# Fitting a helical minibinder to a Marinobacter SRPBCC protein

The target is an SRPBCC domain-containing protein from Marinobacter, possibly shown here as a single domain. Its site is largely hydrophobic, with leucines, phenylalanines and prolines contributed by loops, strands and a helical stretch.

Target sequence: MSTPDVEVGIDIDAGAEVVWKILSDFEHWDDWHGPGIEIKKNDERPEKLIFRAGPLPVTINLFGVKVVDGKSIEWTGALPLSRSLLHGKRKLILEETSKGSCRFTQKESFFGLVSPLFRKKLSALYQKNYSQFNENMKSIAESQSNQ

The starting design is a 94-residue minibinder: MSREEIERRLARSMGKALMKAARKYPQYGLLNGDILSLVALILAAIPDDELTPEGVADYARKALRAAGYPEEFIREVEEEFRREVEEDRRRHGE

A model of the two together, with the target as the first chain:
């Protein structure tokens, strides 16, 4: 177990079940998760992330997808490279903190031949993007709980 | 000139340089997906004050070296990039 390159968490005033339903509905992440990231699935598993890096459309292929119902989602995301240049291991963790409350945490670590060169900047970028993801999740989950 | 336009022009020039180098040295196996990924990584990592032809070339050199490409290939990419930047400037009346 090592310290991840990115770790961001948020306390949500909504039940873990509410948050999990939103999180596990991969086809509708575009409705709330923030700009520039689209998730594609095959069957019932996420397969690809599509986003823009400046002017460039980028596809990240997802491997090793593991879903522990109500608890966590993890995967390895890799650029479509002929070499093992860069990949990220991401884990999304949901923990009930009390009745009607939970904590949502995202972790990611970067690996691959060029990861040391890009680690610092990618960590900062992912910190920003995952923090926004968490705020959006909190907003929609709490809104649904108040209805 | 906006940051986005600078990124677009430098991304195009580097992408073209990588494609030309890959065509000249097909034995090193740099594919179109690799090219897109490398340019995207460089743009994601480069600080605003290094978003220049020199900065992009420096990041490309470091990335290609870390990825194990030989120095002759890296020099070709740098040479092609210099030419592409000059052509891009001429195209824009600069």
């Amino acid at each position: 177990m090592s310290t991840p390159d990115v770790e961001v968490g948020i306390d949500i005033d909504a039940g873990a079940e509410v948050v999990w339903k939103i999180l596990s509905d991969f086809e509708h992440w575009d409705d709330w998760h923030g700009p520039g990231i689209e998730i594609k699935k095959n069957d019932e598993r996420p397969e690809k992330l599509i986003f823009r890096a400046g002017p460039l459309p980028v596809t990240i292929n997802l491997f090793g997808v593991k879903v522990v119902d109500g608890k966590s989602i993890e995967w390895t995301g890799a650029l479509p490279l002929s070499r093992s240049l860069l990949h990220g291991k991401r884990k999304l963790i949901l923990e009930e903190t009390s009745k009607g409350s939970c904590r949502f945490t995202q972790k990611e670590s970067f690996f691959g031949l060029v990861s040391p060169l890009f680690r610092k900047k990618l960590s900062a970028l992912y910190q920003k993007n995952y923090s926004q993801f968490n705020e959006n999740m909190k907003s929609i989950a709490e809104s649904q709980s108040n209805q | 000139m906006s940051r986005e336009e600078i990124e677009r022009r430098l991304a195009r020039s580097m992408g073209k340089a990588l494609m030309k180098a890959a065509r000249k040295y097909p034995q090193y196996g740099l594919l179109n997906g690799d090219i897109l990924s490398l340019v995207a990584l460089i743009l994601a990592a480069i600080p605003d004050d290094e978003l220049t032809p020199e900065g992009v070339a420096d990041y490309a050199r470091k990335a290609l070296r870390a990825a194990g490409y030989p120095e002759e290939f890296i020099r070709e990419v740098e040479e092609e990039f210099r030419r592409e930047v000059e052509e891009d400037r001429r195209r824009h009346g600069e």

All structures and outcomes here come from computer prediction, and none has been tested by experiment. Every replacement is in the binder, and each variant is built from and compared with the best design so far.

## 1. What do L38H and L43V do together?

Result: Predicted affinity falls sharply. In binder helix 2, L38 has no steady target contact, while L43 rests against target P55 and L56. The variant cannot be placed reliably. A shorter valine or a more polar histidine could be responsible, and the pair does not reveal which.

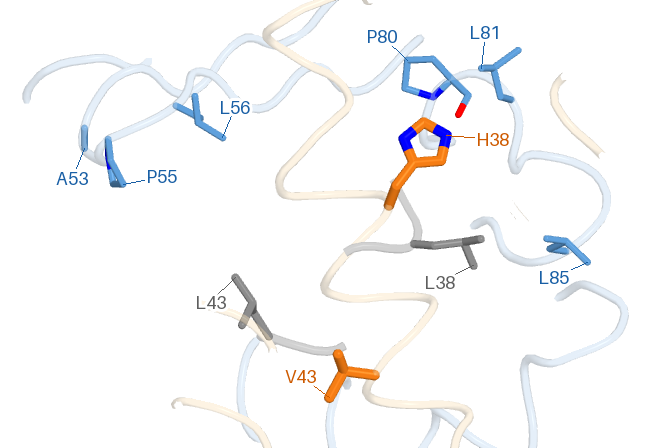
L38H and L43V near target P55, L56 and L81, with old side chains gray, new ones orange and target residues blue. These views use one predicted model apiece and draw its polar contacts as dashes; a bond that most other predictions lack is treated as absent in the text.

## 2. How does A40K fare?

Result: A large predicted loss. A40, in helix 2, only grazes target A53, L56 and V58, and with lysine the binding position becomes uncertain. A long, charged side chain probably fits poorly against this nonpolar patch.

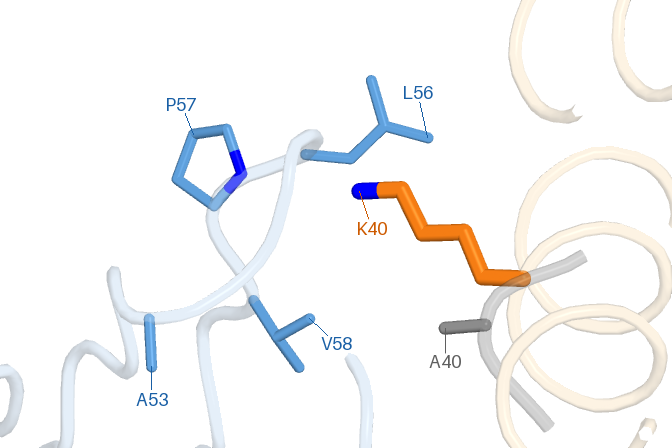
A40K beside target A53, L56 and V58.

## 3. What happens with A67I?

Result: The replacement is expected to hurt badly. A67, in helix 3, lies against target L85 and makes a backbone hydrogen bond to target R83. No dependable complex emerges with isoleucine, whose branched bulk may prevent such a close approach.

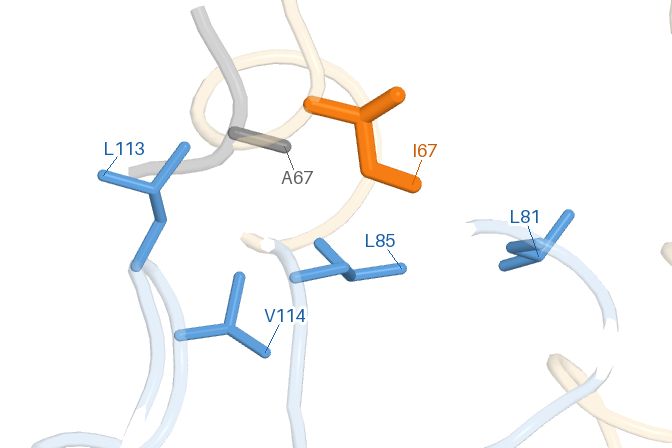
A67I with target L85, L113 and V114.

## 4. What comes of pairing D34L with L41W?

Result: The variant scores far below the best design so far. In helix 2, D34 touches target L81 and S82 and hydrogen-bonds to S82, while L41 nestles among target L79, L86 and F118. The new arrangement is unresolved. Leucine cannot make those side-chain hydrogen bonds and tryptophan may crowd its neighbours, so either could be responsible.

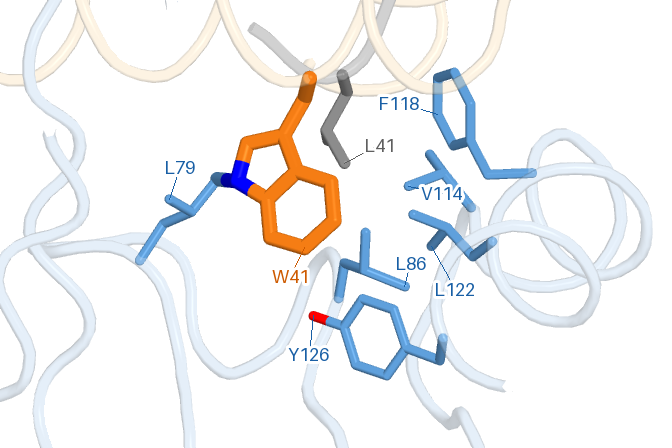
L41W among target L79, L86 and F118.

## 5. What is the effect of A66L?

Result: Predicted affinity rises sharply. A66, in helix 3, scarcely reaches target L113 and V114, whereas leucine sits firmly against V114. The longer nonpolar side chain probably fills a gap and shields more hydrophobic surface from water. A66L is carried forward.

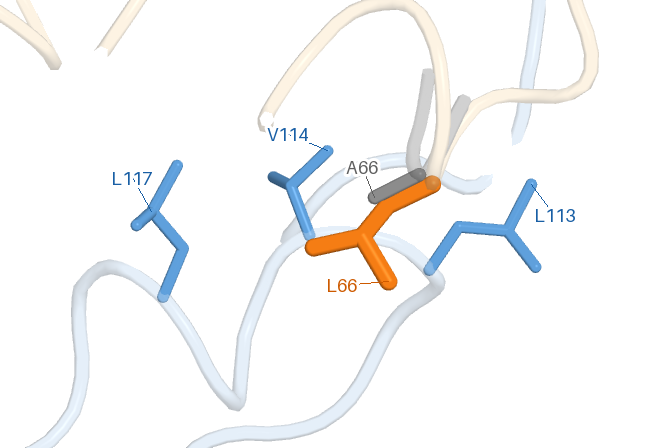
A66L facing target L113, V114 and L117.

## 6. How does D34N compare?

Result: It brings a large predicted loss. Binder D34 hydrogen-bonds to target S82, including its backbone, and the asparagine variant finds no convincing position. The two side chains are similar in size, which suggests that aspartate's charge or its two acceptor oxygens matter at this loop.

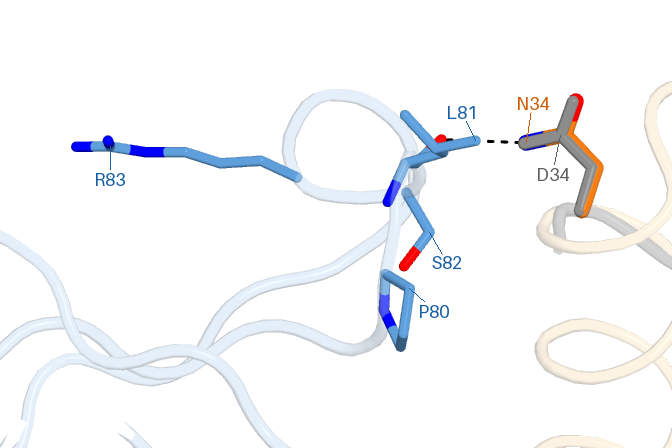
D34N at the target loop containing L81 and S82.

## 7. What follows from V39Y with A67F?

Result: Predicted affinity falls steeply. V39, in helix 2, contacts target L56, and A67 now just brushes target R83, L85, L113 and V114. The complex becomes uncertain. Either ring could be too large, although crowding at binder position 67 would agree with A67I.

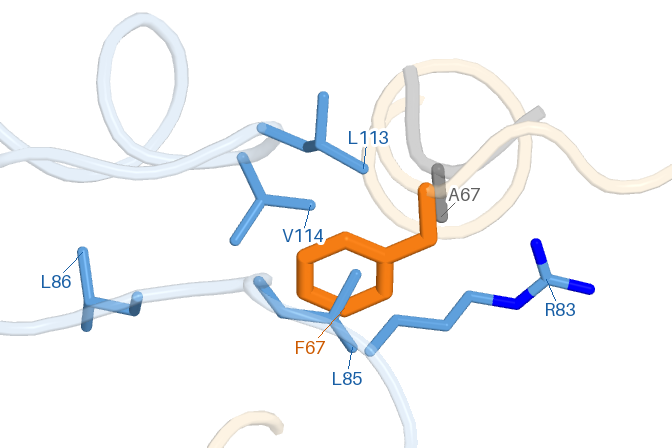
A67F, laid onto the earlier design's pose, near target R83, L85 and V114.

## 8. What does Y69F do?

Result: It is expected to hurt considerably. Y69, in a binder loop, leans on target R83, while phenylalanine keeps no steady target contact. Only a hydroxyl is removed. That group hydrogen-bonds to R83 in the starting design, so it may help hold the ring in place.

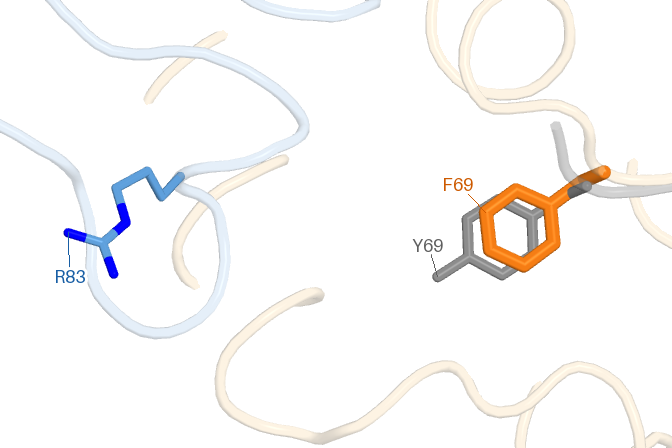
Y69F next to target R83.

## 9. Where does L66W leave the design?

Result: It scores far below the best design so far. Binder L66 fits against target V114, but tryptophan leaves the binder without a reliable placement. The space seems to suit a medium side chain, with alanine too short and tryptophan too bulky.

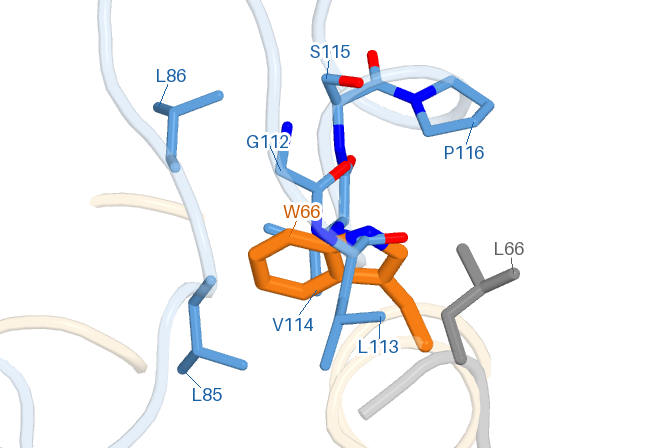
L66W, laid onto the earlier design's pose, near target L85, L113 and V114.

## 10. What happens with A40L?

Result: The predicted loss is large. Binder A40 lightly touches target A53, L56 and V58, and the leucine variant yields no trustworthy complex. Since both a charged and a nonpolar replacement fare poorly here, lack of room is the likeliest explanation.

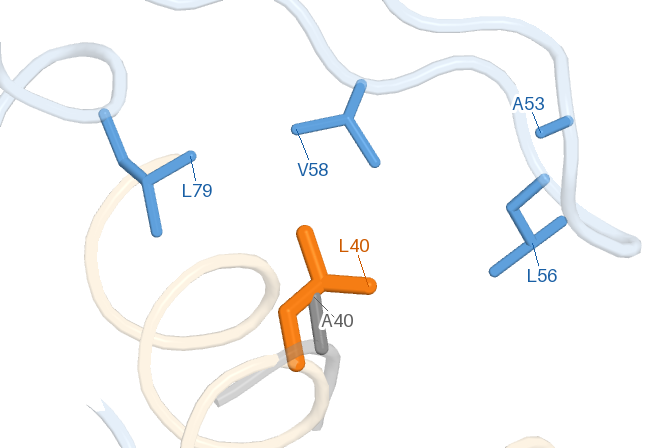
A40L with target A53, L56, V58 and L79.

## 11. How does S37M fare?

Result: Predicted affinity drops sharply. S37, in helix 2, tucks against target L79 and L81, and with methionine the fit is unresolved. Methionine suits leucines chemically, but its length may push the helix away from the target.

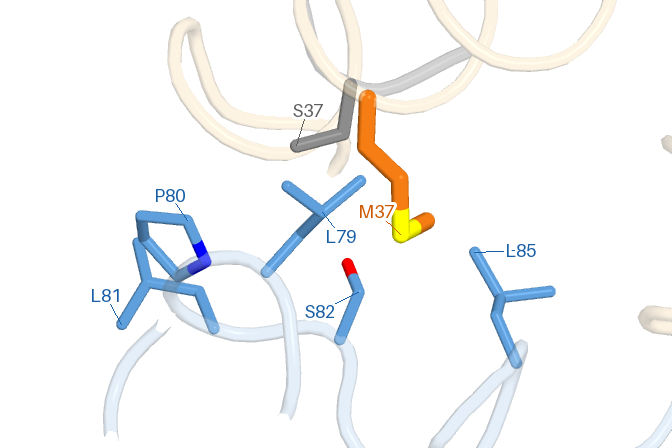
S37M beside target L79 and L81.

## 12. What do I42Y and G55S do together?

Result: The pair gives a clear predicted gain. In helix 2, I42 touches target F118, whereas tyrosine reaches both F118 and K121, plausibly because its broad ring can meet an aromatic neighbour and a lysine chain at once. Binder position 55, in helix 3, has no steady target contact as glycine or serine.

The binder also shifts. Its A11 meets target P55, and its D34 gains contact with target L79 and a hydrogen bond to the L81 backbone. Binder S37 and L41 lose L79, and V39 loses target L56. Neither replacement can be credited alone, and both are carried forward.

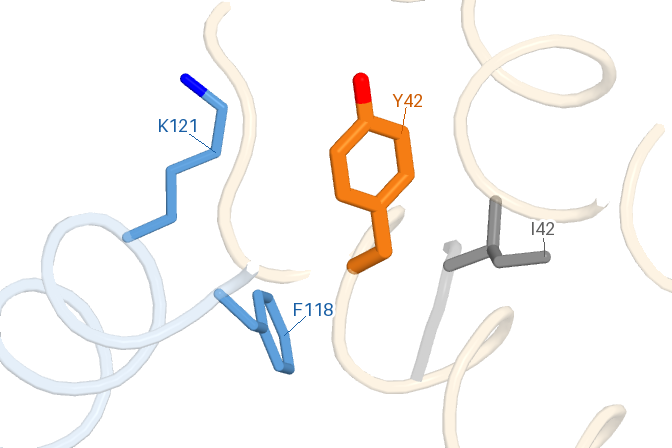
I42Y with target F118 and K121.

## 13. What is the effect of E7M with G33A?

Result: Together they are expected to hurt badly. E7, in helix 1, rests on target P55, and G33, in helix 2, skims target L81. The variant has no reliable placement. Even an added methyl group might crowd L81, but the contacts do not identify the cause.

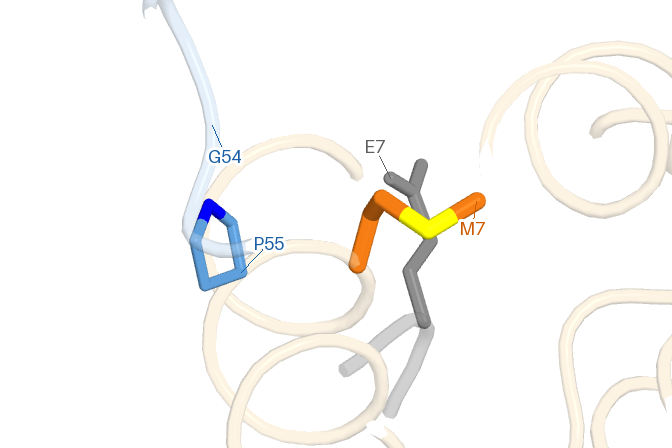
E7M near target G54 and P55.

## 14. What comes of Y28H with Y42I?

Result: Predicted affinity falls a long way. Binder loop residue Y28 has no steady target contact, while histidine makes a backbone hydrogen bond to target R83. Returning binder position 42 to isoleucine loses target K121 and leaves only a glancing touch on F118.

The binder shifts: D34 gains contacts with target S82 and S37 regains target L79, but A11, L31 and D34 lose target P55, L81 and L79, respectively. The new contacts apparently do not compensate, though the two replacements cannot be separated.

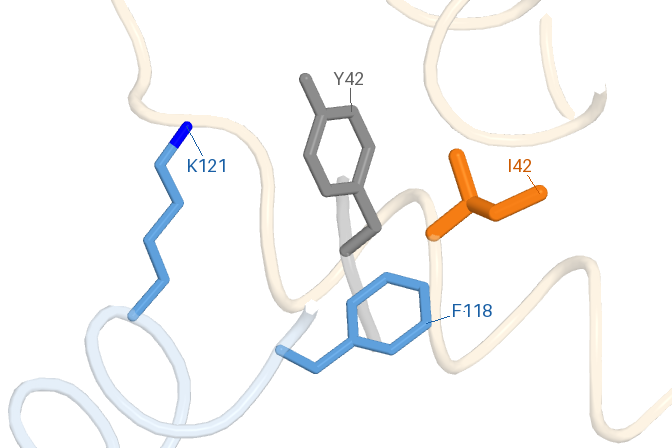
Y42I beside target F118 and K121.

## 15. How do Y42I and Y69Q compare?

Result: This variant scores far below the best design so far. Binder Y42 spans target F118 and K121, while Y69 by now has no steady target contact. The resulting complex is uncertain. Losing the ring at position 42 is a plausible cause, but Y69Q may contribute.

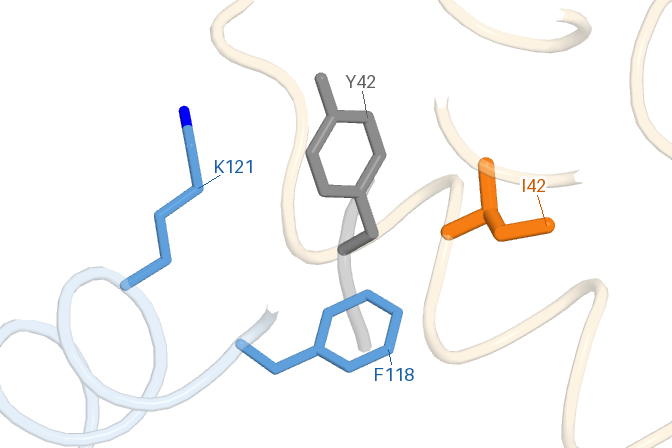
Y42I with target F118 and K121.

## 16. What follows from D34S with A63R?

Result: A large predicted loss. Binder D34 touches target L79, L81 and L85 and hydrogen-bonds to the backbone of L81 and S82. A63, in helix 3, just reaches target L117. No dependable arrangement emerges. Serine may be a poor substitute for the carboxylate, or arginine may crowd a nonpolar surface.

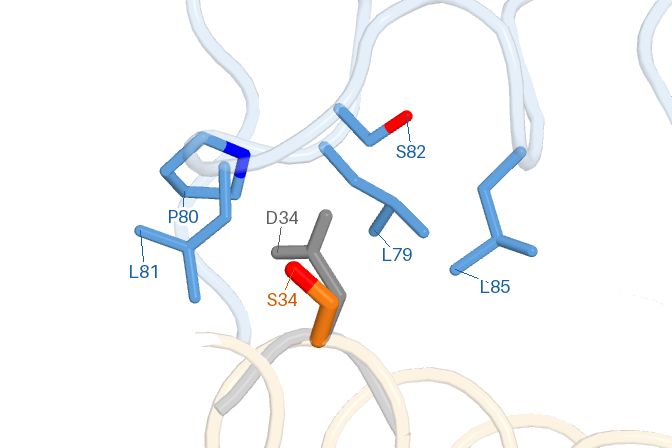
D34S, laid onto the earlier design's pose, near target L79, L81 and S82.

## 17. What does E50M do?

Result: Predicted affinity falls markedly. E50, in a binder loop, forms a salt bridge with target K121, whereas methionine makes no steady target contact. The missing charge pair probably explains the loss.

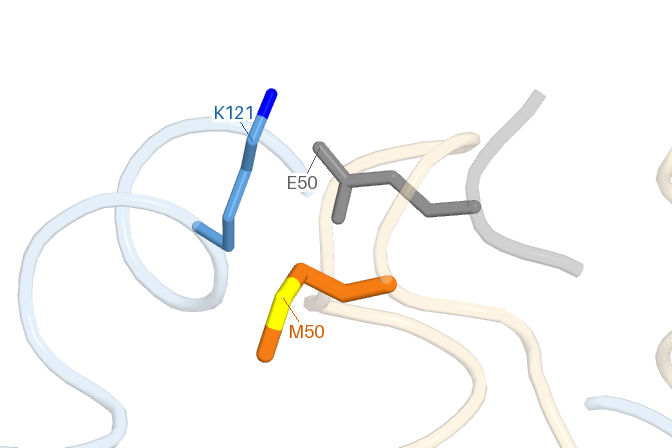
E50M near target K121.

## 18. How does D34N fare alongside Y42 and S55?

Result: It is expected to hurt greatly. Asparagine keeps contact with target L79 but loses L81 and L85, and trades the hydrogen bonds to the L81 and S82 backbone for one to the P80 backbone. Binder L31 also loses L81. A carboxylate seems better suited to accepting bonds from this loop's backbone NH groups.

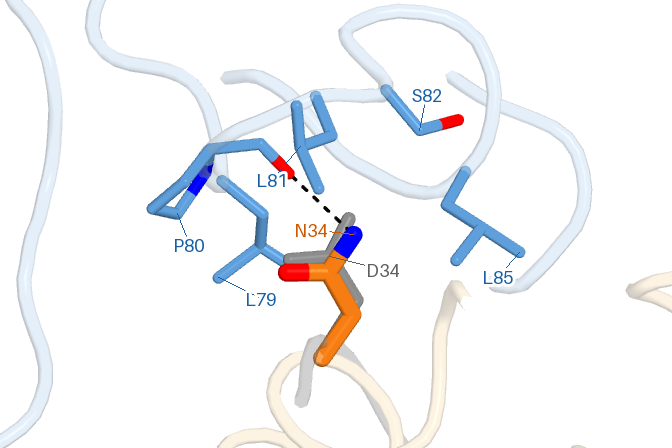
D34N with target L79, P80, L81 and S82.

## The resulting design

The best design overall is variant 12, carrying I42Y, G55S and A66L. Its predicted affinity is far above the starting design's, and its interface is modelled with confidence.

Final sequence: MSREEIERRLARSMGKALMKAARKYPQYGLLNGDILSLVALYLAAIPDDELTPESVADYARKALRLAGYPEEFIREVEEEFRREVEEDRRRHGE

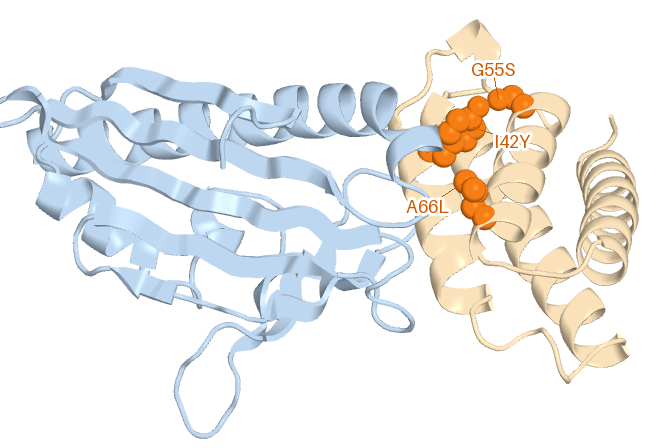
The final complex, with the target pale blue, the binder pale orange and side chains that differ from the start as orange spheres.

## What does this target want from a binder?

The predictions favor a mostly nonpolar helix 2 at the centre of the interface. Binder L36, A40 and L43 cover target P55 and L56, L38 meets target L79, L86 and V114, and L41 meets target F51, V58 and F118. Helix 1 adds contacts with P55.

They also favor leucine at binder position 66, against target V114 and L117, and two acidic side chains: D34 for the backbone of target L81 and S82, and E50 for target K121. Tyrosine at position 42 appears to suit F118 and K121, although it is only ever changed alongside another residue.

Binder positions 37, 40 and 67 are best kept small, since a light contact does not always mean spare room. The predictions argue against enlarging them, placing tryptophan at position 66, neutralizing D34 or E50, or swapping Y69 for phenylalanine.